Scientist: How does a binder grip a surface where greasy side chains lie among charged ones and loops expose their polar backbone? That is the problem at this site on a glutaredoxin-like protein from Fungi incertae sedis.

The target is: MAFRSARHVVTLFTKAGQCSLCDEAKHALLRLRKQVDFELKEVDILERENAEFRRLYQYDIPVIHVNGKPAQKHRVVEEKLYRLLTQS

The starting nanobody is: QVQLQESGGGLVQAGGSLRLTCALSERRPIYTQLGWFRQPPGKEREFVASLIVIVGYTHYTDSVKGRFTISRDNAENTLYLQMNSLKTEDTAVYYCAAQVLLLDRDGETAEYWGQGTQVTVSS

Backbone model:
């Protein structure tokens, strides 16, 4: 039995400041959202409350979770994410 | 291993309220989702509500929207389900569940379940 969501939530882990890969990932997610509905949430790993994710992801950002589960690292691969977001 | 323990179930009249509590035994795991499920008499276990921990986003099954509220107290390592305006069809064994990130298994998670607490709503 698995957790369910009526609408997918995609979490983008980023860091504040210059991060061209994070910018590219956000643009890719915004482009993908034109094709499939989901909620986009950003988490800044430099914020104090996110210290565990800074330790975990600081060398891997951008990192993408779907419905809380890890999905992709370093960049968005739109085709794979599209399939994940549209499979039932 | 993460152990989950539900409490707060019981007998309540329709229209009443209950608050379920789920104690999480471990603080160190990275919880990705927390949630509540229920098993009505003679039926399969079904989703009730969930919380995506890092962003606080909540989801509810349609039949409980506006009546039930999932919340977390991080300081107490505790998950709650506030159930208002209870109906007889809410009668079930309620389970809490946690999804945990496996740090040594890239991209993988594990799910842990409580033992359940009975909620009975009488007319």
């Amino acid at each position: 039995m698995a957790f369910r969501s009526a609408r997918h939530v995609v979490t983008l882990f980023t860091k504040a400041g210059q991060c061209s890969l994070c910018d590219e990932a956000k643009h890719a997610l915004l482009r993908l959202r034109k094709q499939v509905d989901f909620e986009l949430k950003e988490v800044d790993i430099l914020e104090r409350e996110n210290a565990e994710f800074r330790r975990l992801y600081q060398y891997d950002i951008p990192v993408i979770h779907v419905n809380g589960k890890p999905a992709q690292k370093h960049r968005v691969v739109e085709e794979k994410l599209y399939r994940l977001l549209t499979q039932s | 291993q993460v152990q989950l323990q539900e409490s707060g179930g019981g007998l309540v009249q329709a229209g009443g309220s209950l608050r379920l509590t789920c104690a999480l035994s471990e603080r160190r795991p990275i919880y990705t989702q927390l949630g509540w499920f229920r098993q009505p008499p003679g039926k399969e276990r079904e989703f009730v509500a969930s919380l995506i921990v890092i962003v606080g986003y909540t989801h509810y099954t349609d039949s409980v929207k506006g009546r039930f509220t999932i919340s977390r107290d991080n300081a107490e390592n505790t998950l709650y389900l506030q159930m208002n305006s209870l109906k007889t069809e809410d009668t079930a064994v309620y389970y809490c569940a946690a999804q945990v990130l496996l740090l040594d298994r890239d991209g993988e998670t594990a799910e842990y379940w409580g033992q359940g607490t009975q909620v009975t709503v009488s007319s």

Colleague: The structures, and every judgment that binding rises, falls or holds, are computed rather than measured. Numbering runs sequentially along each chain, not by an antibody scheme. Each trial is compared with the working design, the best so far.

Scientist: Would Gly35→Lys, Ile52→Met and Asp106→Leu make the nanobody bind any differently? Gly35 grazes target Phe3, Ile52 rests against target Val9 and Asn67, and Asp106 forms a salt bridge with target Lys73.

Colleague: Yes, far more weakly in the prediction, so we keep the starting design. No reliable pose emerges. Burying a lysine or losing the salt bridge could be costly, but the substitutions can't be separated.

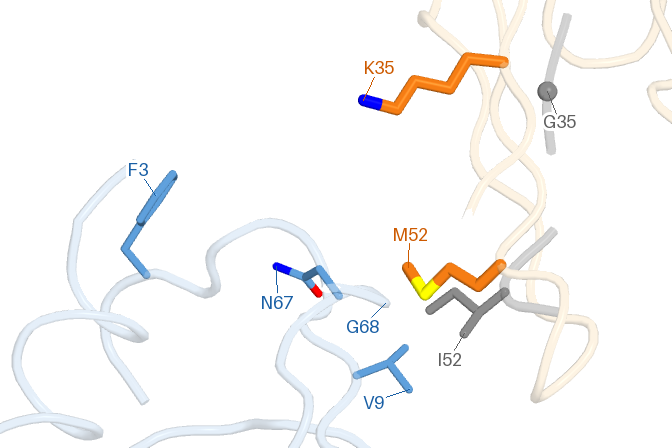
Ile52→Met and Gly35→Lys, with old side chains gray, new ones orange, and target Phe3, Val9, Asn67 and Gly68 blue. Throughout, dashed lines are the polar contacts of just the one model drawn; the text counts only contacts that most of the models share.

Scientist: In which direction does Tyr31→Ile push binding? This CDR1 tyrosine has no lasting contact with the target.

Colleague: Upward, by prediction, and this becomes the working design. Isoleucine makes no lasting contact either, and binder Gln99 leaves target Lys69, so the contacts don't explain the gain.

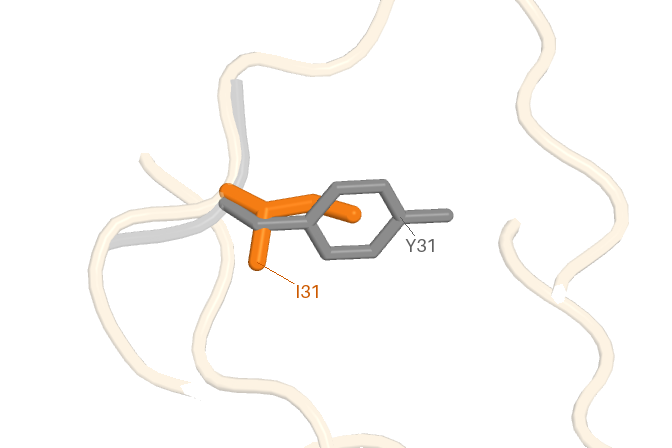
Tyr31→Ile, with no target residue near enough to draw.

Scientist: How would Gln33→Leu, Leu101→Ile and Gly107→Tyr change engagement? Gln33 touches target Phe3 and hydrogen-bonds to the target's Asn67 backbone. In CDR3, Leu101 meets target Pro70, which Gly107 only brushes.

Colleague: Predicted engagement is about unchanged, so none is kept. Leu33 touches target Phe3, Gly68 and Lys69, and Ile101 adds target Leu56. Tyr107 lies against target Tyr57, Asp60, Pro70 and Lys73, hydrogen-bonding to the aspartate. These gains may just offset losses such as Gln33's hydrogen bond.

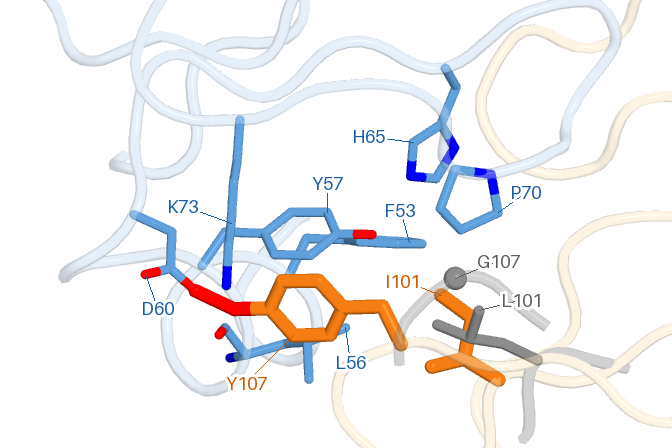
Gly107→Tyr and Leu101→Ile, with target Leu56, Tyr57, Asp60, Pro70 and Lys73.

Scientist: Tell me what Ile54→Val and Glu111→Arg do to the interaction. Ile54 in CDR2 sits on target Phe13, Val43 and Phe53, and Glu111 in CDR3 on target Ala2 and Phe3.

Colleague: Nothing notable; the modelled interaction holds, and neither is adopted. Both keep their partners, and Arg111 adds a hydrogen bond to the target's Met1 backbone. The hydrophobic patch apparently accepts a smaller nonpolar side chain.

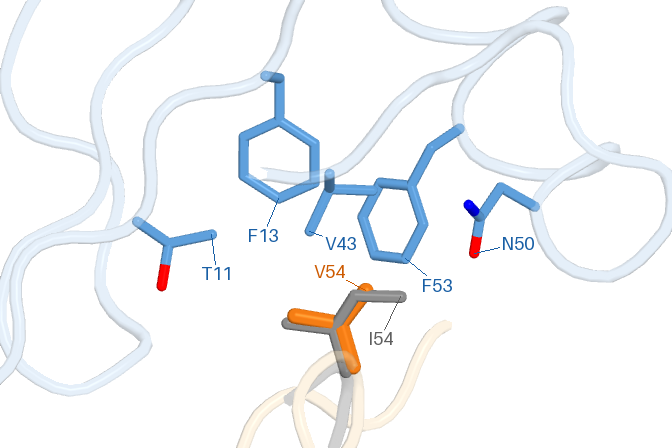
Ile54→Val, with target Phe13, Val43 and Phe53.

Scientist: Would His59→Tyr with Thr109→Asn alter binding? His59 in CDR2 hydrogen-bonds to target Ser5 and the target's Arg7 backbone, while Thr109 skims target Lys69 and Pro70.

Colleague: Yes, predicted binding is far weaker, and the pair is dropped. There is no dependable pose to inspect. Tyrosine may not fit where histidine bonds to that loop, though Asn109 could also be responsible.

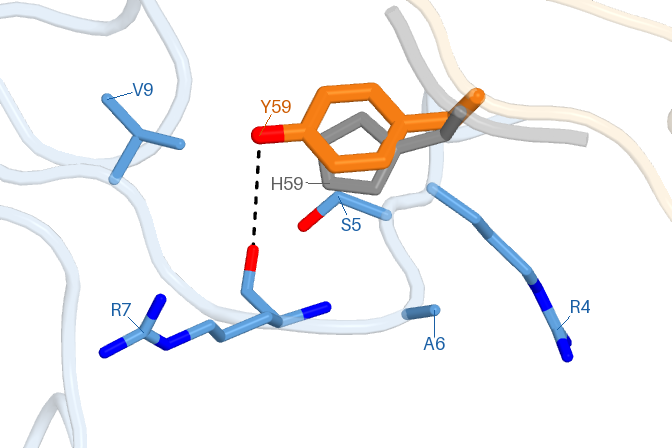
His59→Tyr, with target Ser5, Ala6 and Arg7.

Scientist: Which way do Thr32→Pro, Ser50→Arg and His59→Phe push binding? Thr32 touches target Gly68, Ser50 touches target Phe3, and His59 has those same hydrogen bonds.

Colleague: Steeply downward in the prediction, so we discard them. Pro32 still meets target Gly68, Arg50 bonds to the target's Arg7 backbone, and Phe59 moves to target Val9 and Lys41. The pose shifts, and binder Gln33 loses its hydrogen bond. The bulky arginine might displace the binder, but no single cause is isolated.

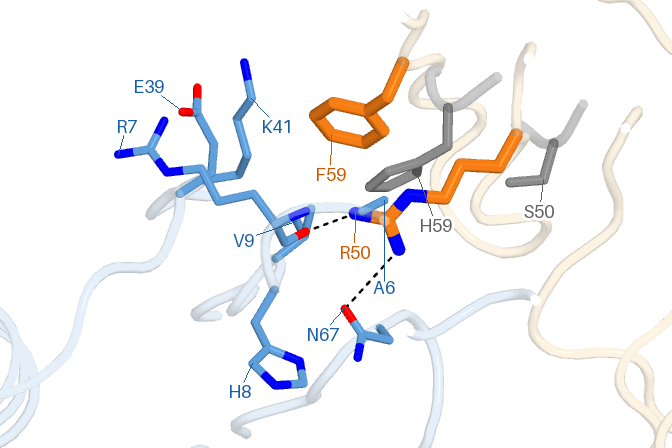
His59→Phe and Ser50→Arg, with target Ala6, Arg7, Val9 and Lys41.

Scientist: How would Ile52→Leu alone change engagement? That is the CDR2 residue against target Val9 and Asn67.

Colleague: It greatly weakens predicted engagement, so isoleucine stays. Leucine touches the same residues, but binder His59 loses its bond to the target's Arg7 backbone. Shape probably matters here: isoleucine branches next to the backbone, unlike leucine or the methionine tried earlier.

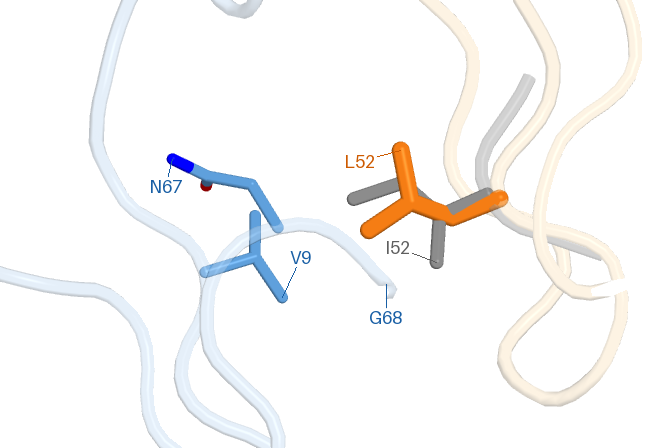
Ile52→Leu, with target Val9, Asn67 and Gly68.

Scientist: What do Leu34→Ile and Val55→Tyr do to the interaction? Leu34 in CDR1 hardly reaches target Phe3, and Val55 in CDR2 leans on target Lys41.

Colleague: They are predicted to loosen it greatly and aren't kept. No trustworthy pose results. Tyrosine could crowd the target's strand, or Ile34 could disturb the nanobody's own packing.

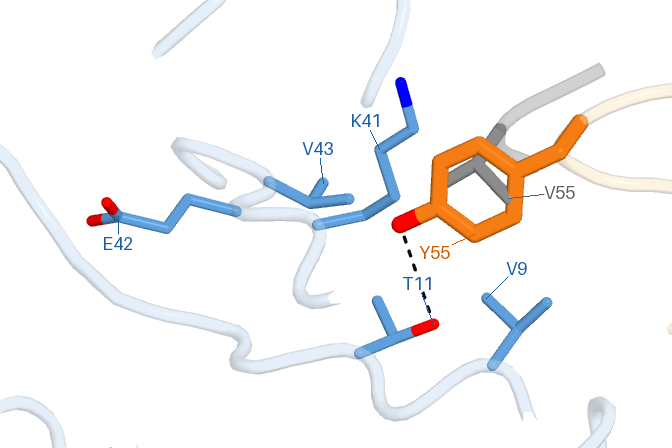
Val55→Tyr, with target Thr11, Lys41 and Val43.

Scientist: Would binding differ with Leu103→Trp and Asp106→Gln in CDR3? Leu103 contacts target Leu56, and Asp106 pairs with target Lys73.

Colleague: Yes, it is expected to be weaker, so the working design stands. Neither new residue keeps a steady hold on the target. Giving up both contacts with nothing in return plausibly explains the decline.

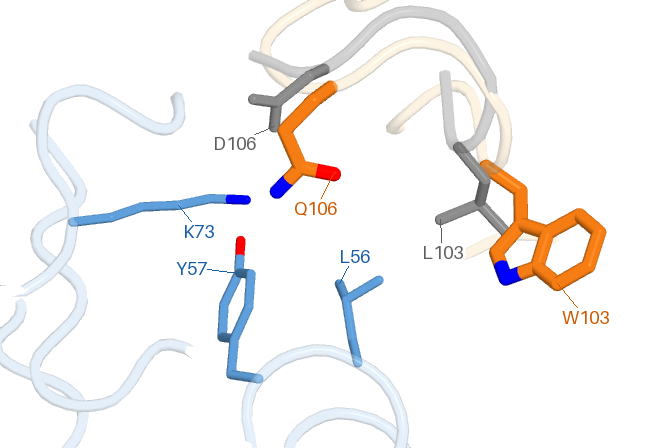
Leu103→Trp and Asp106→Gln, with target Leu56, Tyr57 and Lys73.

Scientist: In which direction does Gly107→Ile move binding? The glycine just brushes target Pro70.

Colleague: Far downward, as computed, so glycine remains. Isoleucine presses against target Pro70 and Lys73, while binder His59 loses its backbone hydrogen bond. Tyrosine was tolerated here alongside other substitutions, so size alone seems an unlikely cause; perhaps branching near the backbone strains CDR3.

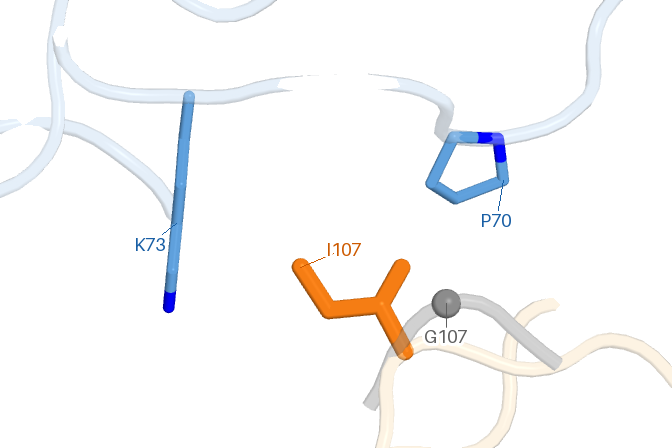
Gly107→Ile, with target Pro70 and Lys73.

Scientist: How would Ile31→Tyr with Thr32→Ser affect engagement? Ile31 has no regular target partner, and Thr32 lies against target Gly68.

Colleague: Modelled engagement stays about level, and neither is carried forward. Ser32 still meets target Gly68, Tyr31 finds no partner, and binder Gln99 regains target Lys69. Undoing the earlier substitution costs little here, so either serine compensates or isoleucine's advantage is fragile.

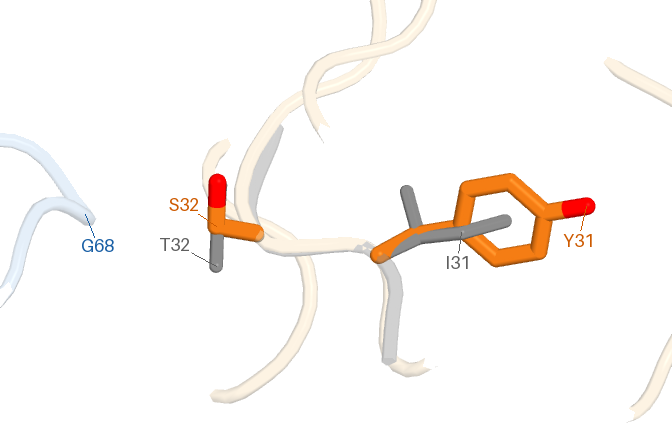
Thr32→Ser and Ile31→Tyr, with target Gly68.

Scientist: Say what Thr32→Arg and Thr109→Ser do to the interaction. Thr32 sits on target Gly68, and Thr109 lightly touches target Lys69 and Pro70.

Colleague: They loosen the predicted interaction severely and are set aside. The pose is too uncertain to read. Arginine may be too long to sit against the target's glycine, where threonine and serine fit, though Ser109 may contribute.

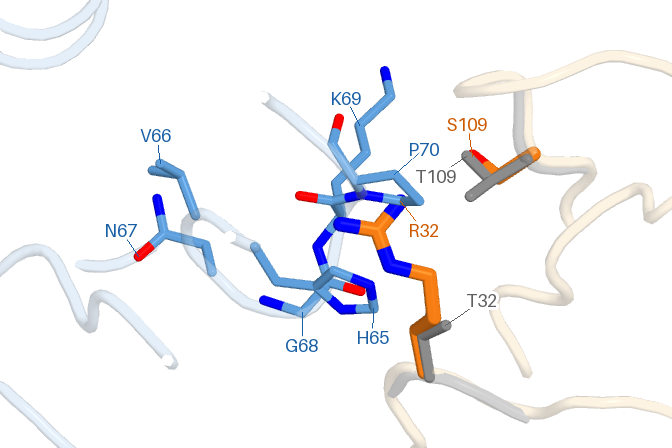
Thr32→Arg and Thr109→Ser laid onto the earlier design's pose, with target Asn67, Gly68, Lys69 and Pro70.

Scientist: Would His59→Arg with Glu111→Val bind any differently? His59 bonds to target Ser5 and Arg7, while Glu111 contacts target Ala2 and Phe3.

Colleague: Yes, more strongly by prediction, and both enter the working design. Arg59 hydrogen-bonds to target Asn67 and the backbone of target Phe3 and Arg7, and lies along target Ala6 and Val9. Val111 retains target Phe3. Arginine's reach and multiple donors may suit this loop better than the aromatic rings tried, and valine may suit a phenyl neighbour, but the credit can't be divided.

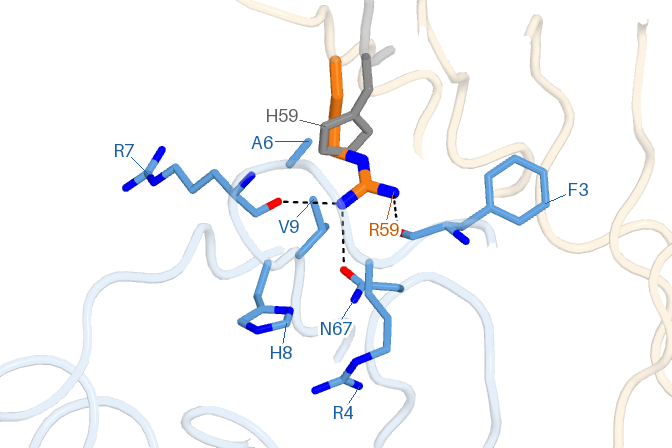
His59→Arg, with target Phe3, Ala6, Arg7, Val9 and Asn67.

Scientist: Where does the binder's Tyr57→Thr push binding? This CDR2 ring covers target Val9, Glu39 and Lys41.

Colleague: Nowhere much; predicted binding stays put, and tyrosine is retained. Threonine scarcely reaches those residues, which suggests that the ring's packing adds little.

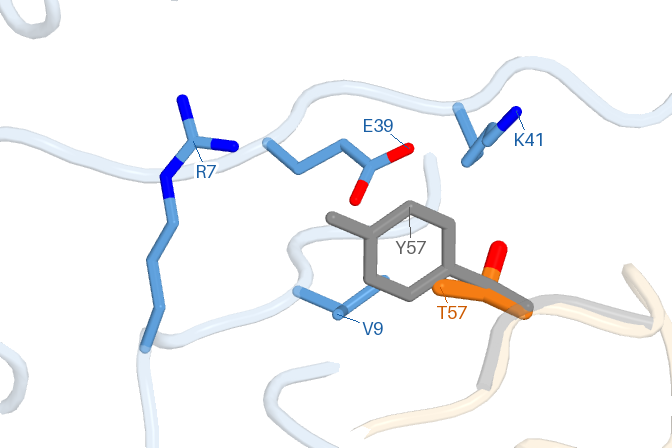
Tyr57→Thr, with target Val9, Glu39 and Lys41.

Scientist: How would Ile54→Pro, Tyr57→Thr and Leu101→Ile change engagement? Ile54 occupies the target's Phe13, Val43 and Phe53 patch, binder Tyr57 has the partners just named, and Leu101 meets target Pro70.

Colleague: They leave computed engagement essentially unchanged and aren't adopted. Pro54 and Ile101 keep the same partners, while Thr57 holds only target Val9. Preserving the nonpolar contacts may be enough to break even.

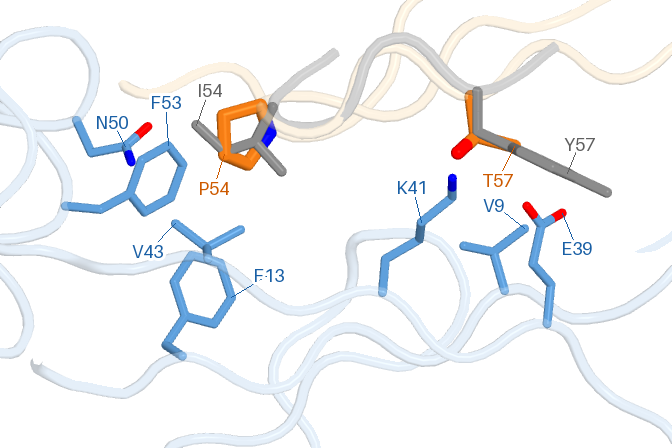
Ile54→Pro and Tyr57→Thr, with target Val9, Phe13, Val43 and Phe53.

Scientist: What do Thr32→Met and Gln33→Ser do to the interaction? These CDR1 residues now hydrogen-bond to the backbone of target Gly68 and Asn67, respectively, and Gln33 also touches target Phe3.

Colleague: The prediction has it loosening drastically, so both are discarded. No convincing pose appears. Methionine lacks threonine's compact shape and hydroxyl, and serine lacks glutamine's reach, so either could undo the grip on that loop.

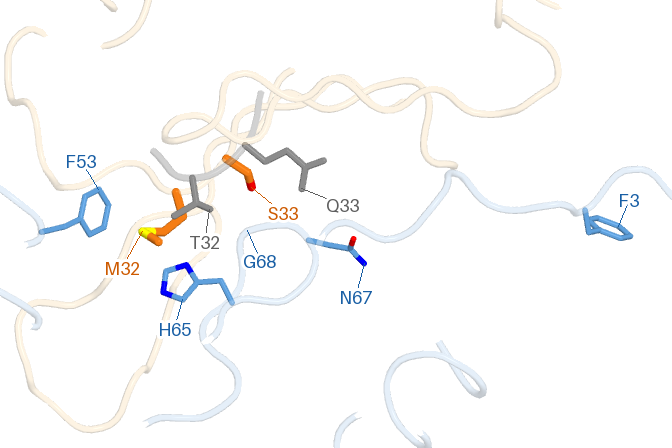
Thr32→Met and Gln33→Ser, with target Phe3, Asn67 and Gly68.

Scientist: Would Pro29→Ser, Ile54→Pro and Leu101→Ile leave binding any different? Pro29 in CDR1 has no stable target contact, Ile54 sits on the hydrophobic patch, and Leu101 on target Pro70.

Colleague: Yes, predicted binding is stronger, and all are kept. Ser29 finds no steady partner, while Pro54 and Ile101 preserve the old contacts. Binder Thr32 gains target Phe53 and binder Thr109 gains target Pro70, although Leu103's packing and Asp106's salt bridge disappear. Pro54 and Ile101 gave no gain alongside Thr57, so Ser29 may help by relaxing CDR1, but retaining binder Tyr57 could matter too.

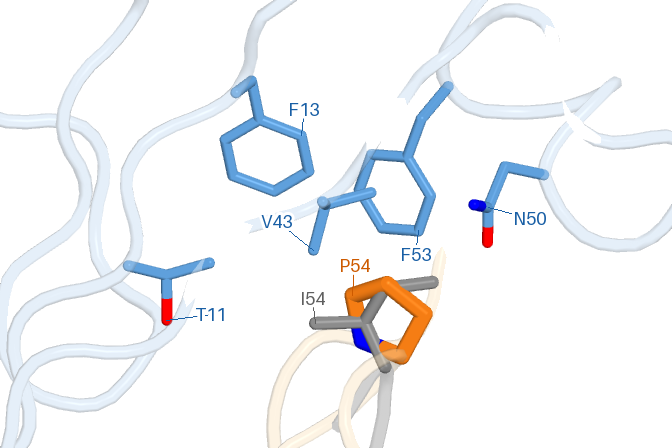
Ile54→Pro, with target Phe13, Val43 and Phe53.

Scientist: Which design comes out best overall?

Colleague: That one, which is predicted to bind far better than the start, with a confidently modelled interface. It carries Pro29→Ser, Tyr31→Ile, Ile54→Pro, His59→Arg, Leu101→Ile and Glu111→Val.

Its sequence is: QVQLQESGGGLVQAGGSLRLTCALSERRSIITQLGWFRQPPGKEREFVASLIVPVGYTRYTDSVKGRFTISRDNAENTLYLQMNSLKTEDTAVYYCAAQVILLDRDGETAVYWGQGTQVTVSS

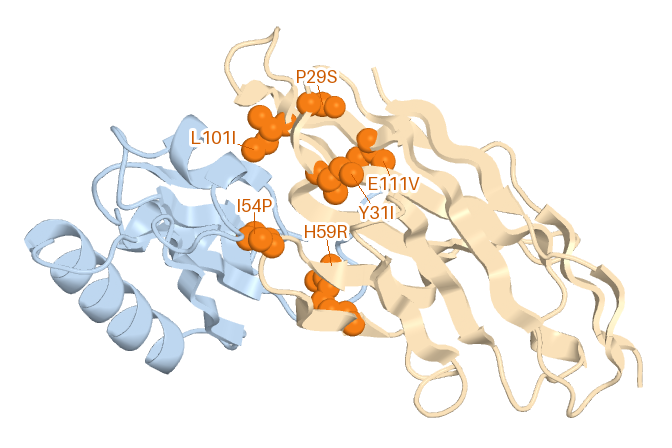
The final complex, with the target pale blue, the binder pale orange, and side chains that differ from the start as orange spheres.

Scientist: So what does this target want from a binder?

Colleague: The predictions favor compact nonpolar packing combined with hydrogen bonds to loop backbone. Target Phe3 is surrounded by binder Gln33, Phe37, Ser50, Gln99 and Val111. Binder position 52 prefers isoleucine against target Val9, whereas position 54 accepts isoleucine, valine or proline on the hydrophobic patch. Leucine or isoleucine at 101 covers target Pro70.

For the polar part, they favor binder Arg59, tried only with Val111, reaching the target's N-terminal loop, and Gln33 beside a small hydroxyl residue at 32, facing target Asn67 and Gly68. The binder's Tyr57 ring and Asp106 salt bridge appear dispensable in some settings.

They argue most clearly against leucine at binder position 52 and isoleucine at 107. Long side chains or proline at 32, tyrosine at 55, and phenylalanine or tyrosine at 59 are also suspect, though only tried in combinations. Extra contacts alone don't ensure better predicted binding; the side chain's shape apparently has to fit as well.